The binder covered a largely hydrophobic face of its target, a DUF552 domain-containing protein from a Candidatus Aenigmatarchaeota archaeon. Isoleucines and a tyrosine lined this surface, which was bordered by an exposed strand edge and by loops rich in charged residues.

Target sequence: MALRDFLPRKKEEVGEEEIKVIDEERVKEEEKIKIKIEKLVKSEDVDKIIRFARQMVVIVKTQELQKKDFGYMQTLIEKLKRNCKQNKIDIVGTQDGYLILAPSFVEIARE

Starting binder sequence: QEEYEASGVPASVFRRVMRILARAAERRARRRGLKNVRVRARVVKIEAKDDGSLVMTFVYEAVDDNGDVYEMEVEIILDDDQ

Co-folded model of the target and the binder:
């Protein structure tokens, strides 16, 4: 096994053994999260974004709509938020006018 | 890092996403019993797909005082104009 790289001489060498470290790494390797980037421009995009966000992280670009029609953007964001609540999707806004959506099992919300 | 901008998403947005996911990894590690967890992200692979998209794979490594490790792999698809 690796002796000094990512298996530090810490507790493993004392007697617990390297198996614990190996098991942790193998378990984590099976856990995958995908990220997709989508635009929010029209009402139909909400449904599409929600379908992706049930399974993966979605970064939503709102800047084009913000420039075109700020009020409509706000309306679509409210629709998106409602759908997130109904589908156990967490949603977080950024300062740059982007939204980050993820299924609750990804745990992007602070709790 | 500059490769995040290829999707039309600023590097600052990507860094925020990476920080949010790092906190998620920390919480998941703590639920598994790791204590005093430190988390960092590491790029594992960058692949160009046949359709021209770029796929970047990161691993978040959460390590505690005992040297126990929790890993969470993340894959991001970078399209040229989406």
């Amino acid at each position: 096994m690796a002796l000094r790289d990512f298996l530090p001489r810490k507790k493993e060498e004392v007697g617990e053994e390297e198996i614990k470290v190996i098991d942790e790494e193998r378990v984590k390797e099976e856990e995958k999260i995908k990220i997709k980037i989508e635009k929010l421009v029209k009402s139909e995009d909400v449904d599409k974004i929600i379908r992706f966000a049930r399974q993966m992280v979605v970064i939503v670009k709102t800047q084009e709509l913000q420039k075109k029609d700020f009020g409509y953007m706000q309306t679509l964001i409210e629709k998106l938020k409602r759908n997130c609540k109904q589908n156990k999707i967490d949603i977080v806004g950024t300062q740059d006018g982007y939204l980050i959506l993820a299924p609750s099992f990804v745990e992007i919300a602070r709790e | 890092q500059e490769e995040y901008e290829a999707s039309g998403v600023p590097a600052s947005v990507f860094r925020r996403v990476m920080r949010i996911l790092a906190r998620a990894a920390e919480r998941r590690a703590r639920r598994r019993g790791l204590k005093n967890v430190r988390v960092r992200a590491r790029v594992v692979k960058i692949e160009a797909k046949d359709d021209g998209s770029l796929v970047m794979t990161f691993v978040y490594e959460a390590v505690d005082d005992n040297g126990d490790v929790y890993e969470m792999e993340v894959e991001i698809i970078l399209d040229d104009d989406q």

The binder's first helix lay across the target's Ile37, Ile59, Ile100 and Ile108, and the loop before it met the target's Tyr98. Its third strand paired with the target backbone from Glu31 to Ile35.

All structures and changes in binding described here were computed, and none was checked by experiment. Each trial edited the reference, meaning the best binder so far, which was initially the starting design.

## Trial 1: position 21

Changing leucine 21 to asparagine had a strongly negative predicted effect. In the binder's first helix, Leu21 had only grazed the target's Ile35, Val57 and Val106, and the variant could not be placed reliably on the target. A polar amide was probably costly in such oily surroundings, where it would have few hydrogen-bond partners.

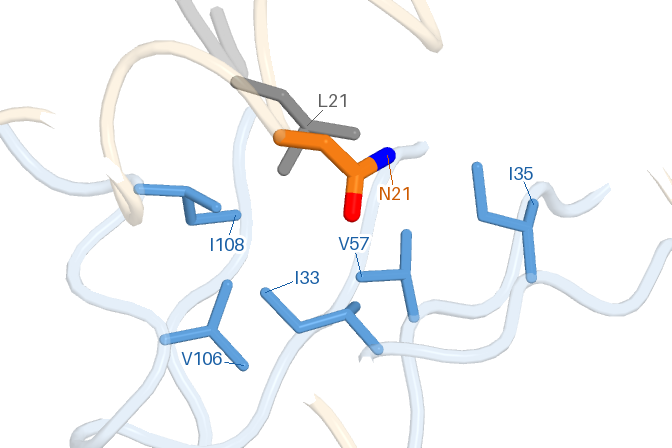
Leucine 21 to asparagine near target Ile35, Val57 and Val106, with the old side chain gray, the new one orange and target residues blue. Each close-up shows one of several predicted models, with close polar atoms joined by dashes; the text counts only contacts that most of the models share.

## Trial 2: position 68

With aspartate 68 changed to tryptophan, the design ranked about level with the reference. The aspartate, on the binder's third strand, had no lasting target contact. The tryptophan reached the target's Glu25 as the pose shifted, but a ring against a charged side chain apparently added little.

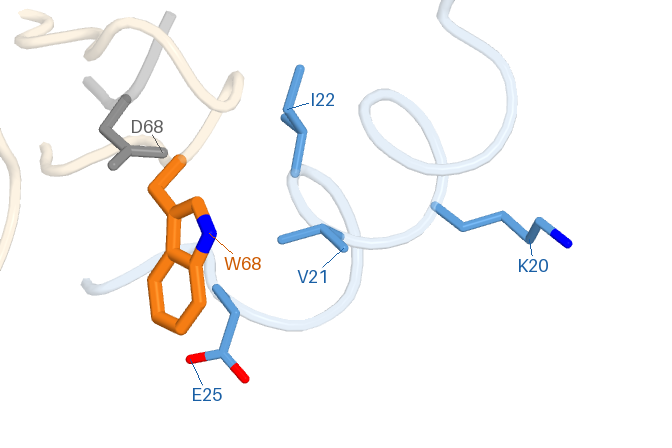
Aspartate 68 to tryptophan, with target Val21, Ile22 and Glu25.

## Trial 3: position 73

The predicted effect of glutamate 73 to arginine was neutral. This strand residue kept its backbone hydrogen bonds to the target's Glu31 and Ile33, and traded contact with Lys32 for a salt bridge to Glu30. Exposed salt bridges compete with water, which may explain the lack of gain.

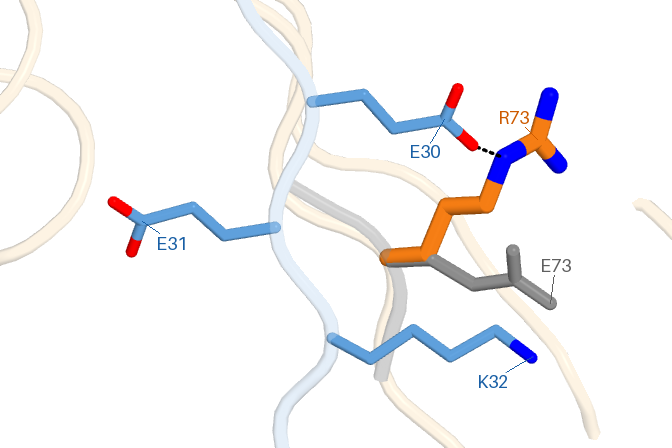
Glutamate 73 to arginine, with target Glu30, Glu31 and Lys32.

## Trial 4: positions 72 and 74

Methionine 72 to tryptophan, together with valine 74 to isoleucine, ranked lower. Trp72 left the target's Ile33 for Glu31, while Ile74 kept the valine's contact with Ile35 and added Ile33. The extra bulk may have displaced the binder's strand, though neither edit could be blamed alone.

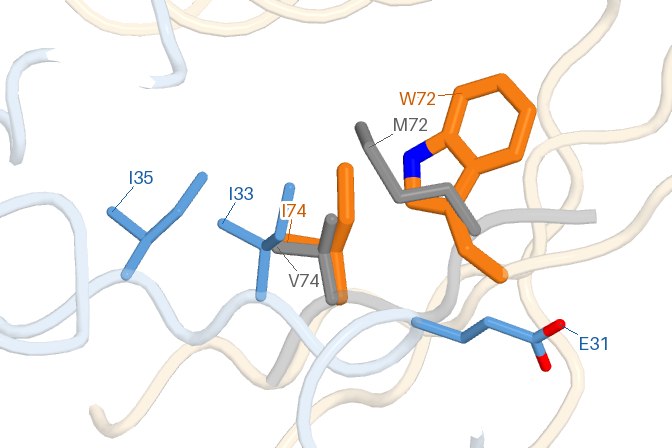
Methionine 72 to tryptophan and valine 74 to isoleucine, with target Glu31, Ile33 and Ile35.

## Trial 5: positions 10 and 20

A variant combining proline 10 to glutamine and isoleucine 20 to threonine ranked far lower. The loop proline had rested on the target's Tyr98, and the helix isoleucine on its Ile108. No dependable binding pose emerged, plausibly because both edits made hydrophobic contact points more polar.

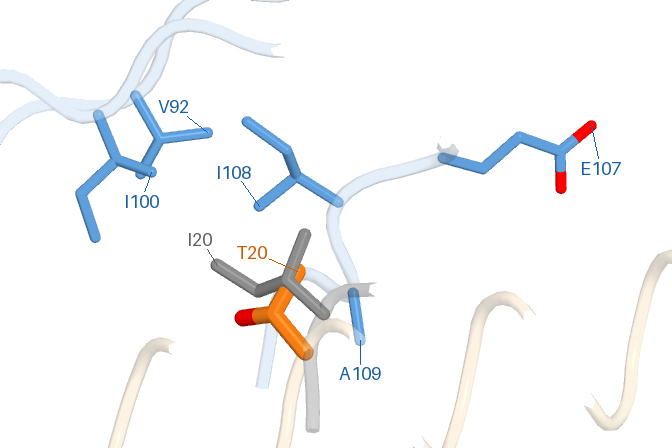
Isoleucine 20 to threonine, with target Ile100, Ile108 and Ala109.

## Trial 6: positions 23 and 74

For arginine 23 to lysine with valine 74 to methionine, the predicted effect was negative. In the helix, Arg23 had just brushed the target's Arg110, whereas Lys23 met Ala109. Met74 switched from the target's Ile35 to Ile33, and neighbouring binder residues lost backbone hydrogen bonds to both isoleucines. Weaker strand pairing was a likely cause.

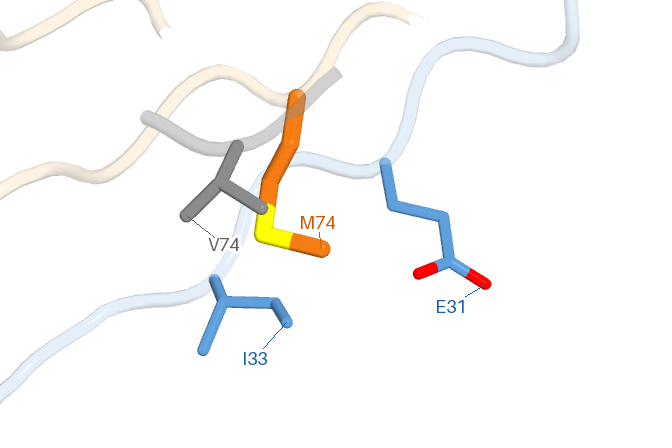
Valine 74 to methionine, with target Glu31 and Ile33.

## Trial 7: position 74

On its own, valine 74 to leucine ranked lower. The leucine also left the target's Ile35 for Ile33, and in the shifted pose the binder's Arg27 and Arg28 lost hydrogen bonds to the target backbone. Every larger residue tried here belonged to a lower-ranked design, suggesting that the space suited valine.

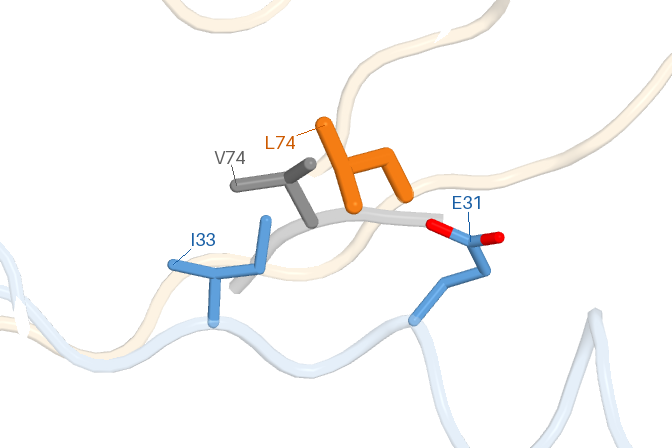
Valine 74 to leucine, with target Glu31 and Ile33.

## Trial 8: positions 31 and 67

Arginine 31 to histidine, paired with glycine 67 to threonine, left the ranking essentially unchanged. The helix lost the salt bridge from Arg31 to the target's Glu107, and strand position 67 made no persistent contact before or after. The bridge seemed dispensable, perhaps because the binder's Arg27 gained contacts with the target's Val106 and Glu107.

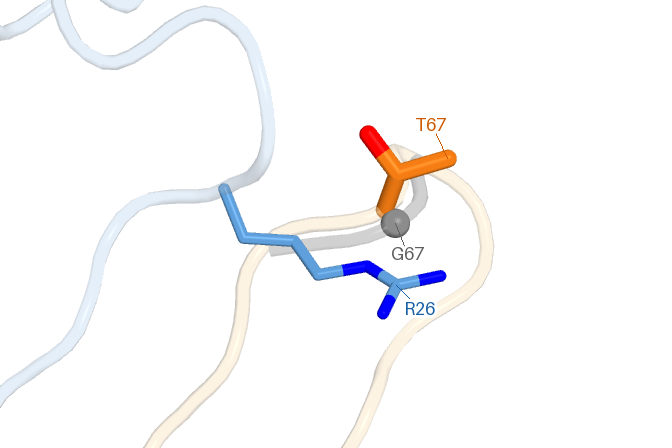
Glycine 67 to threonine, with target Arg26.

## Trial 9: positions 23 and 75

Editing arginine 23 to threonine and glutamate 75 to glycine had a negative predicted effect. Thr23 gave up only a faint contact with the target's Arg110. Gly75 kept the backbone hydrogen bond to the target's Ile33 but lost the one to Ile35. Glycine is a poor strand former and may have loosened the pairing, although it was not tested alone.

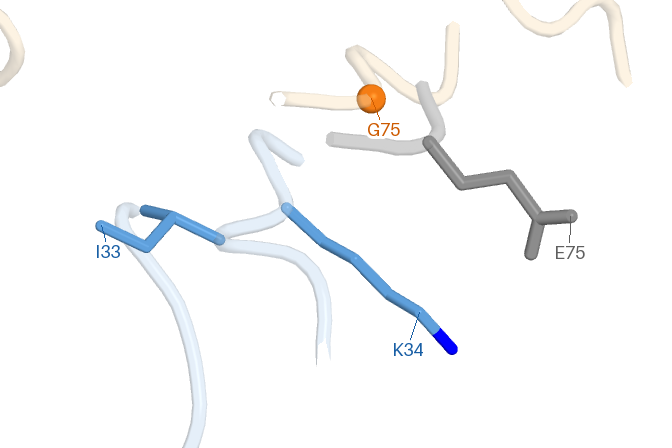
Glutamate 75 to glycine, with target Ile33 and Lys34.

## Trial 10: positions 16 and 72

The design ranked lower with arginine 16 to tyrosine and methionine 72 to tyrosine. In the helix, Tyr16 kept contact with the target's Thr94 and added Ile100, but lost the arginine's hydrogen bond to the Gly93 backbone. Tyr72 left the target's Ile33 and only skimmed Glu31. As in trial 4, a ring at 72 seemed a poor substitute for flexible methionine.

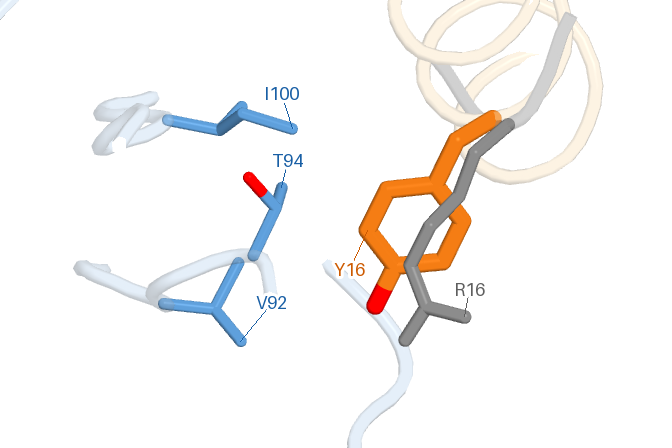
Arginine 16 to tyrosine, with target Val92, Thr94 and Ile100.

## Trial 11: positions 21 and 71

Leucine 21 to methionine and glutamate 71 to leucine together had a positive predicted effect. Where Leu21 had made glancing contacts, Met21 settled against the target's Ile33, Val57 and Val106. Glu71 had hardly reached the target's Glu29 and Glu31, whereas Leu71 formed backbone hydrogen bonds to them and lay against Val27 and Glu30. The binder's Asn66 and Val69 also engaged the target's Arg26.

Better hydrophobic filling and longer strand pairing could each have contributed. Both edits were carried into the new reference.

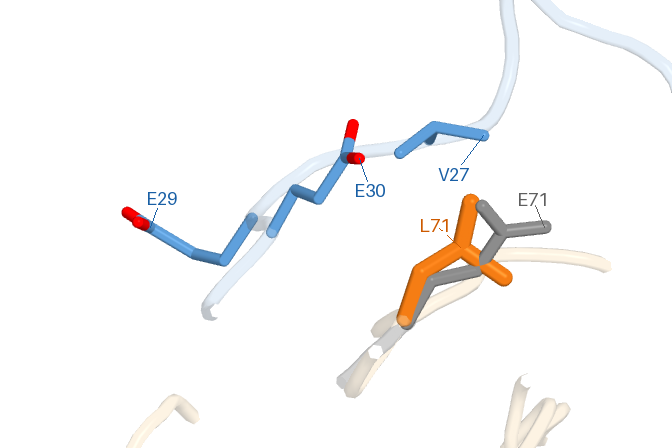
Glutamate 71 to leucine, with target Val27, Glu29 and Glu30.

## Trial 12: position 10

Proline 10 to lysine ranked far below the reference. The lysine touched the target's Asp96 and made a backbone hydrogen bond to Tyr98, but the proline's packing against that tyrosine disappeared. The binder's Phe14 also lost the target's Ile37. In keeping with trial 5, the rigid, nonpolar ring probably both shaped the loop and complemented the tyrosine.

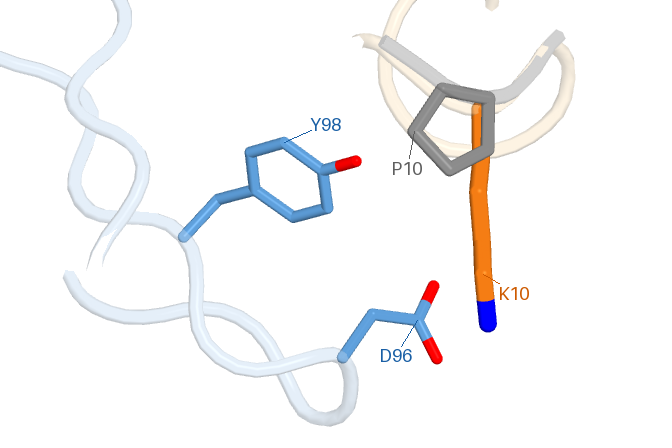
Proline 10 to lysine, with target Asp96 and Tyr98.

## Trial 13: position 56

Methionine 56 to glutamate made no appreciable predicted difference. On the binder's second strand, the methionine had touched Leu3 near the target's N-terminus, while the glutamate found no regular partner. That contact appeared to be peripheral.

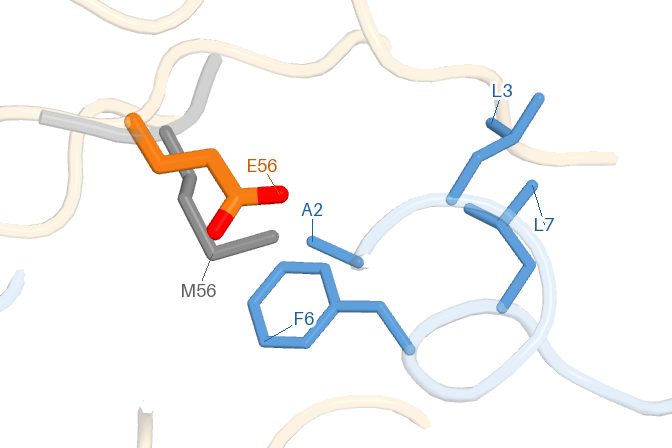
Methionine 56 to glutamate, with target Leu3, Phe6 and Leu7.

## Trial 14: position 9

The predicted effect of valine 9 to serine was strongly negative. In the reference, this loop valine nestled against the target's Ile37, Lys61 and Tyr98, but serine only brushed Asp96. The pose moved, and the binder's Gly8, Pro10 and Phe14 lost contacts too. Serine was probably too small and polar to anchor the loop.

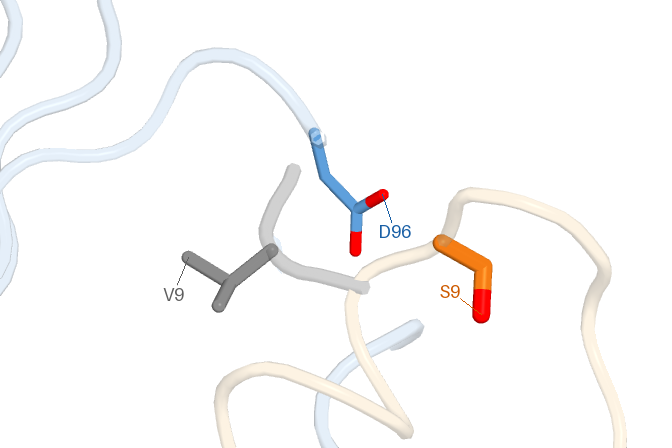
Valine 9 to serine, with target Asp96.

## Trial 15: position 73

With glutamate 73 to proline, the design ranked higher. In this reference, the glutamate sat near the like charge of the target's Glu30. Proline, which has no backbone NH, gave up the hydrogen bond to the target's Glu31, but kept the one to Ile33 and fitted against Glu29, Glu30 and Lys32. The binder's Arg28 and Arg32 switched their salt bridges to the target's Glu30.

Arginine had also removed the negative charge, without benefit on the earlier reference, so proline's shape and rigidity may have mattered as well. This variant became the reference.

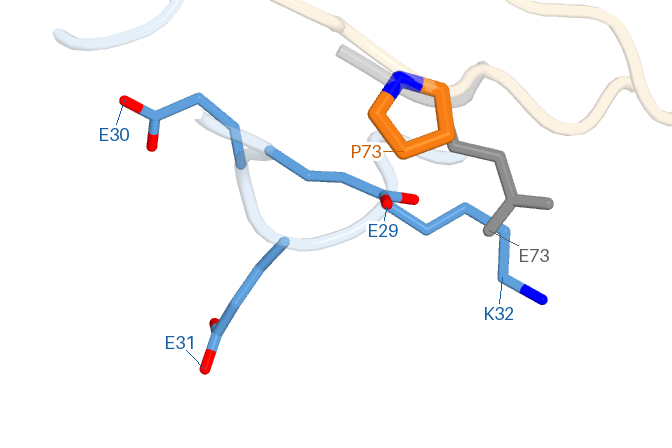
Glutamate 73 to proline, with target Glu29, Glu30, Glu31 and Lys32.

## Trial 16: positions 13 and 77

Valine 13 to tryptophan, combined with isoleucine 77 to glutamine, ranked much lower. In the helix, Val13 had touched the target's Asp96 and Tyr98, whereas Trp13 reached Ile37, Ile59 and Tyr98. Gln77 kept the backbone hydrogen bond to the target's Ile35. The binder's Ser7 and Val9 lost contacts, so the large ring may have crowded out the loop, though the glutamine could also have contributed.

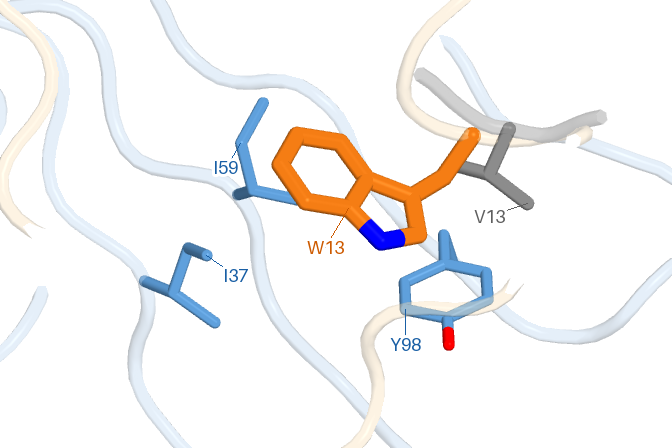
Valine 13 to tryptophan, with target Ile37, Ile59 and Tyr98.

## Trial 17: position 77

For isoleucine 77 to histidine, the predicted effect was negative. The histidine preserved the backbone hydrogen bond to the target's Ile35 and added contact with Lys34, yet the pose shifted and the binder's Val9 and Phe14 lost packing. The local contacts did not explain this. Isoleucine may have supported the strand better than either polar replacement.

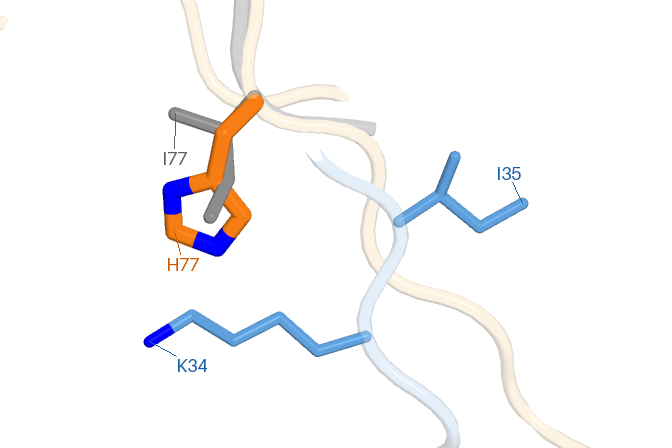
Isoleucine 77 to histidine, with target Lys34 and Ile35.

## Trial 18: position 28

Changing arginine 28 to threonine ranked far lower. From the helix, the arginine had formed a salt bridge with the target's Glu30, hydrogen-bonded to the Phe105 backbone and leaned on Glu107. Threonine kept none of these contacts, and the binder's distant loop lost some as well. The long, charged side chain probably tied separate parts of the target surface to the helix.

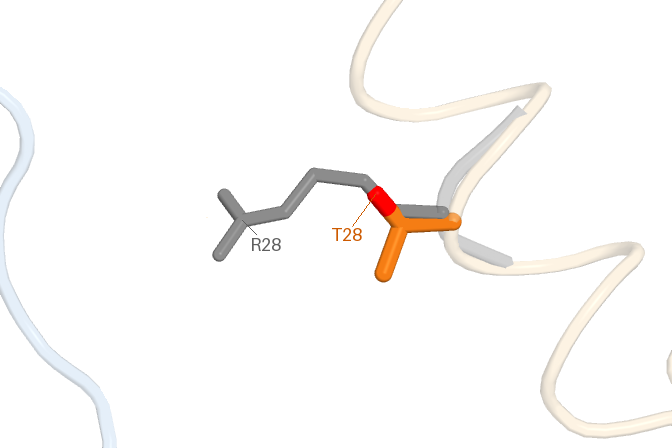
Arginine 28 to threonine, with no target residue close enough to be drawn.

## What the predictions favored

The best design came from trial 15 and carried leucine 21 to methionine, glutamate 71 to leucine and glutamate 73 to proline. It ranked far higher than the start, with a confidently predicted interface.

Final binder sequence: QEEYEASGVPASVFRRVMRIMARAAERRARRRGLKNVRVRARVVKIEAKDDGSLVMTFVYEAVDDNGDVYLMPVEIILDDDQ

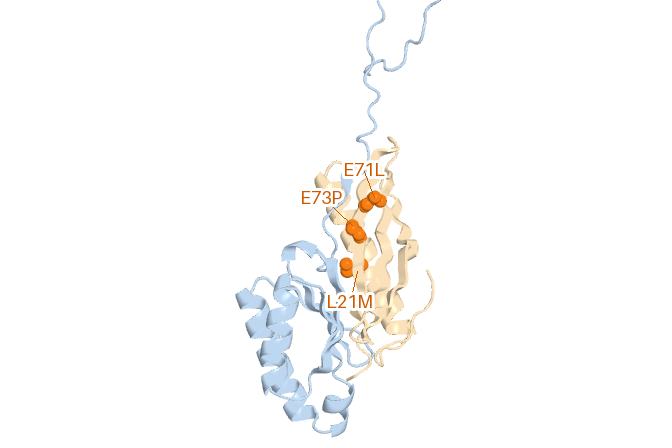
The whole final complex, with the target pale blue, the binder pale orange and the side chains that differ from the start as orange spheres.

Around the target's Ile37 and Tyr98, the predictions favored compact nonpolar binder residues, particularly Val9 and Pro10, with Val13 beside them. Along the helix, they favored hydrophobic residues, with Ile20 on the target's Ile108 and Met21 against its Ile33, Val57 and Val106. The binder's Arg28 supplied the reach and positive charge to span the target's Glu30 and Phe105.

At the target's strand edge, they favored extended backbone pairing, with Leu71 and Pro73 on the binder beside the acidic loop, Met72 and Val74 on the target's Ile33 and Ile35, and isoleucine at binder position 77. Binder positions 31, 56, 67 and 68 tolerated the changes tried.

The predictions argued against polar replacements at binder positions 9, 10, 21 and 77, a short side chain at 28, and anything larger than valine at 74. With less certainty, because these edits came in pairs, they also disfavored aromatic rings at 13, 16 and 72, threonine at 20 and glycine at 75.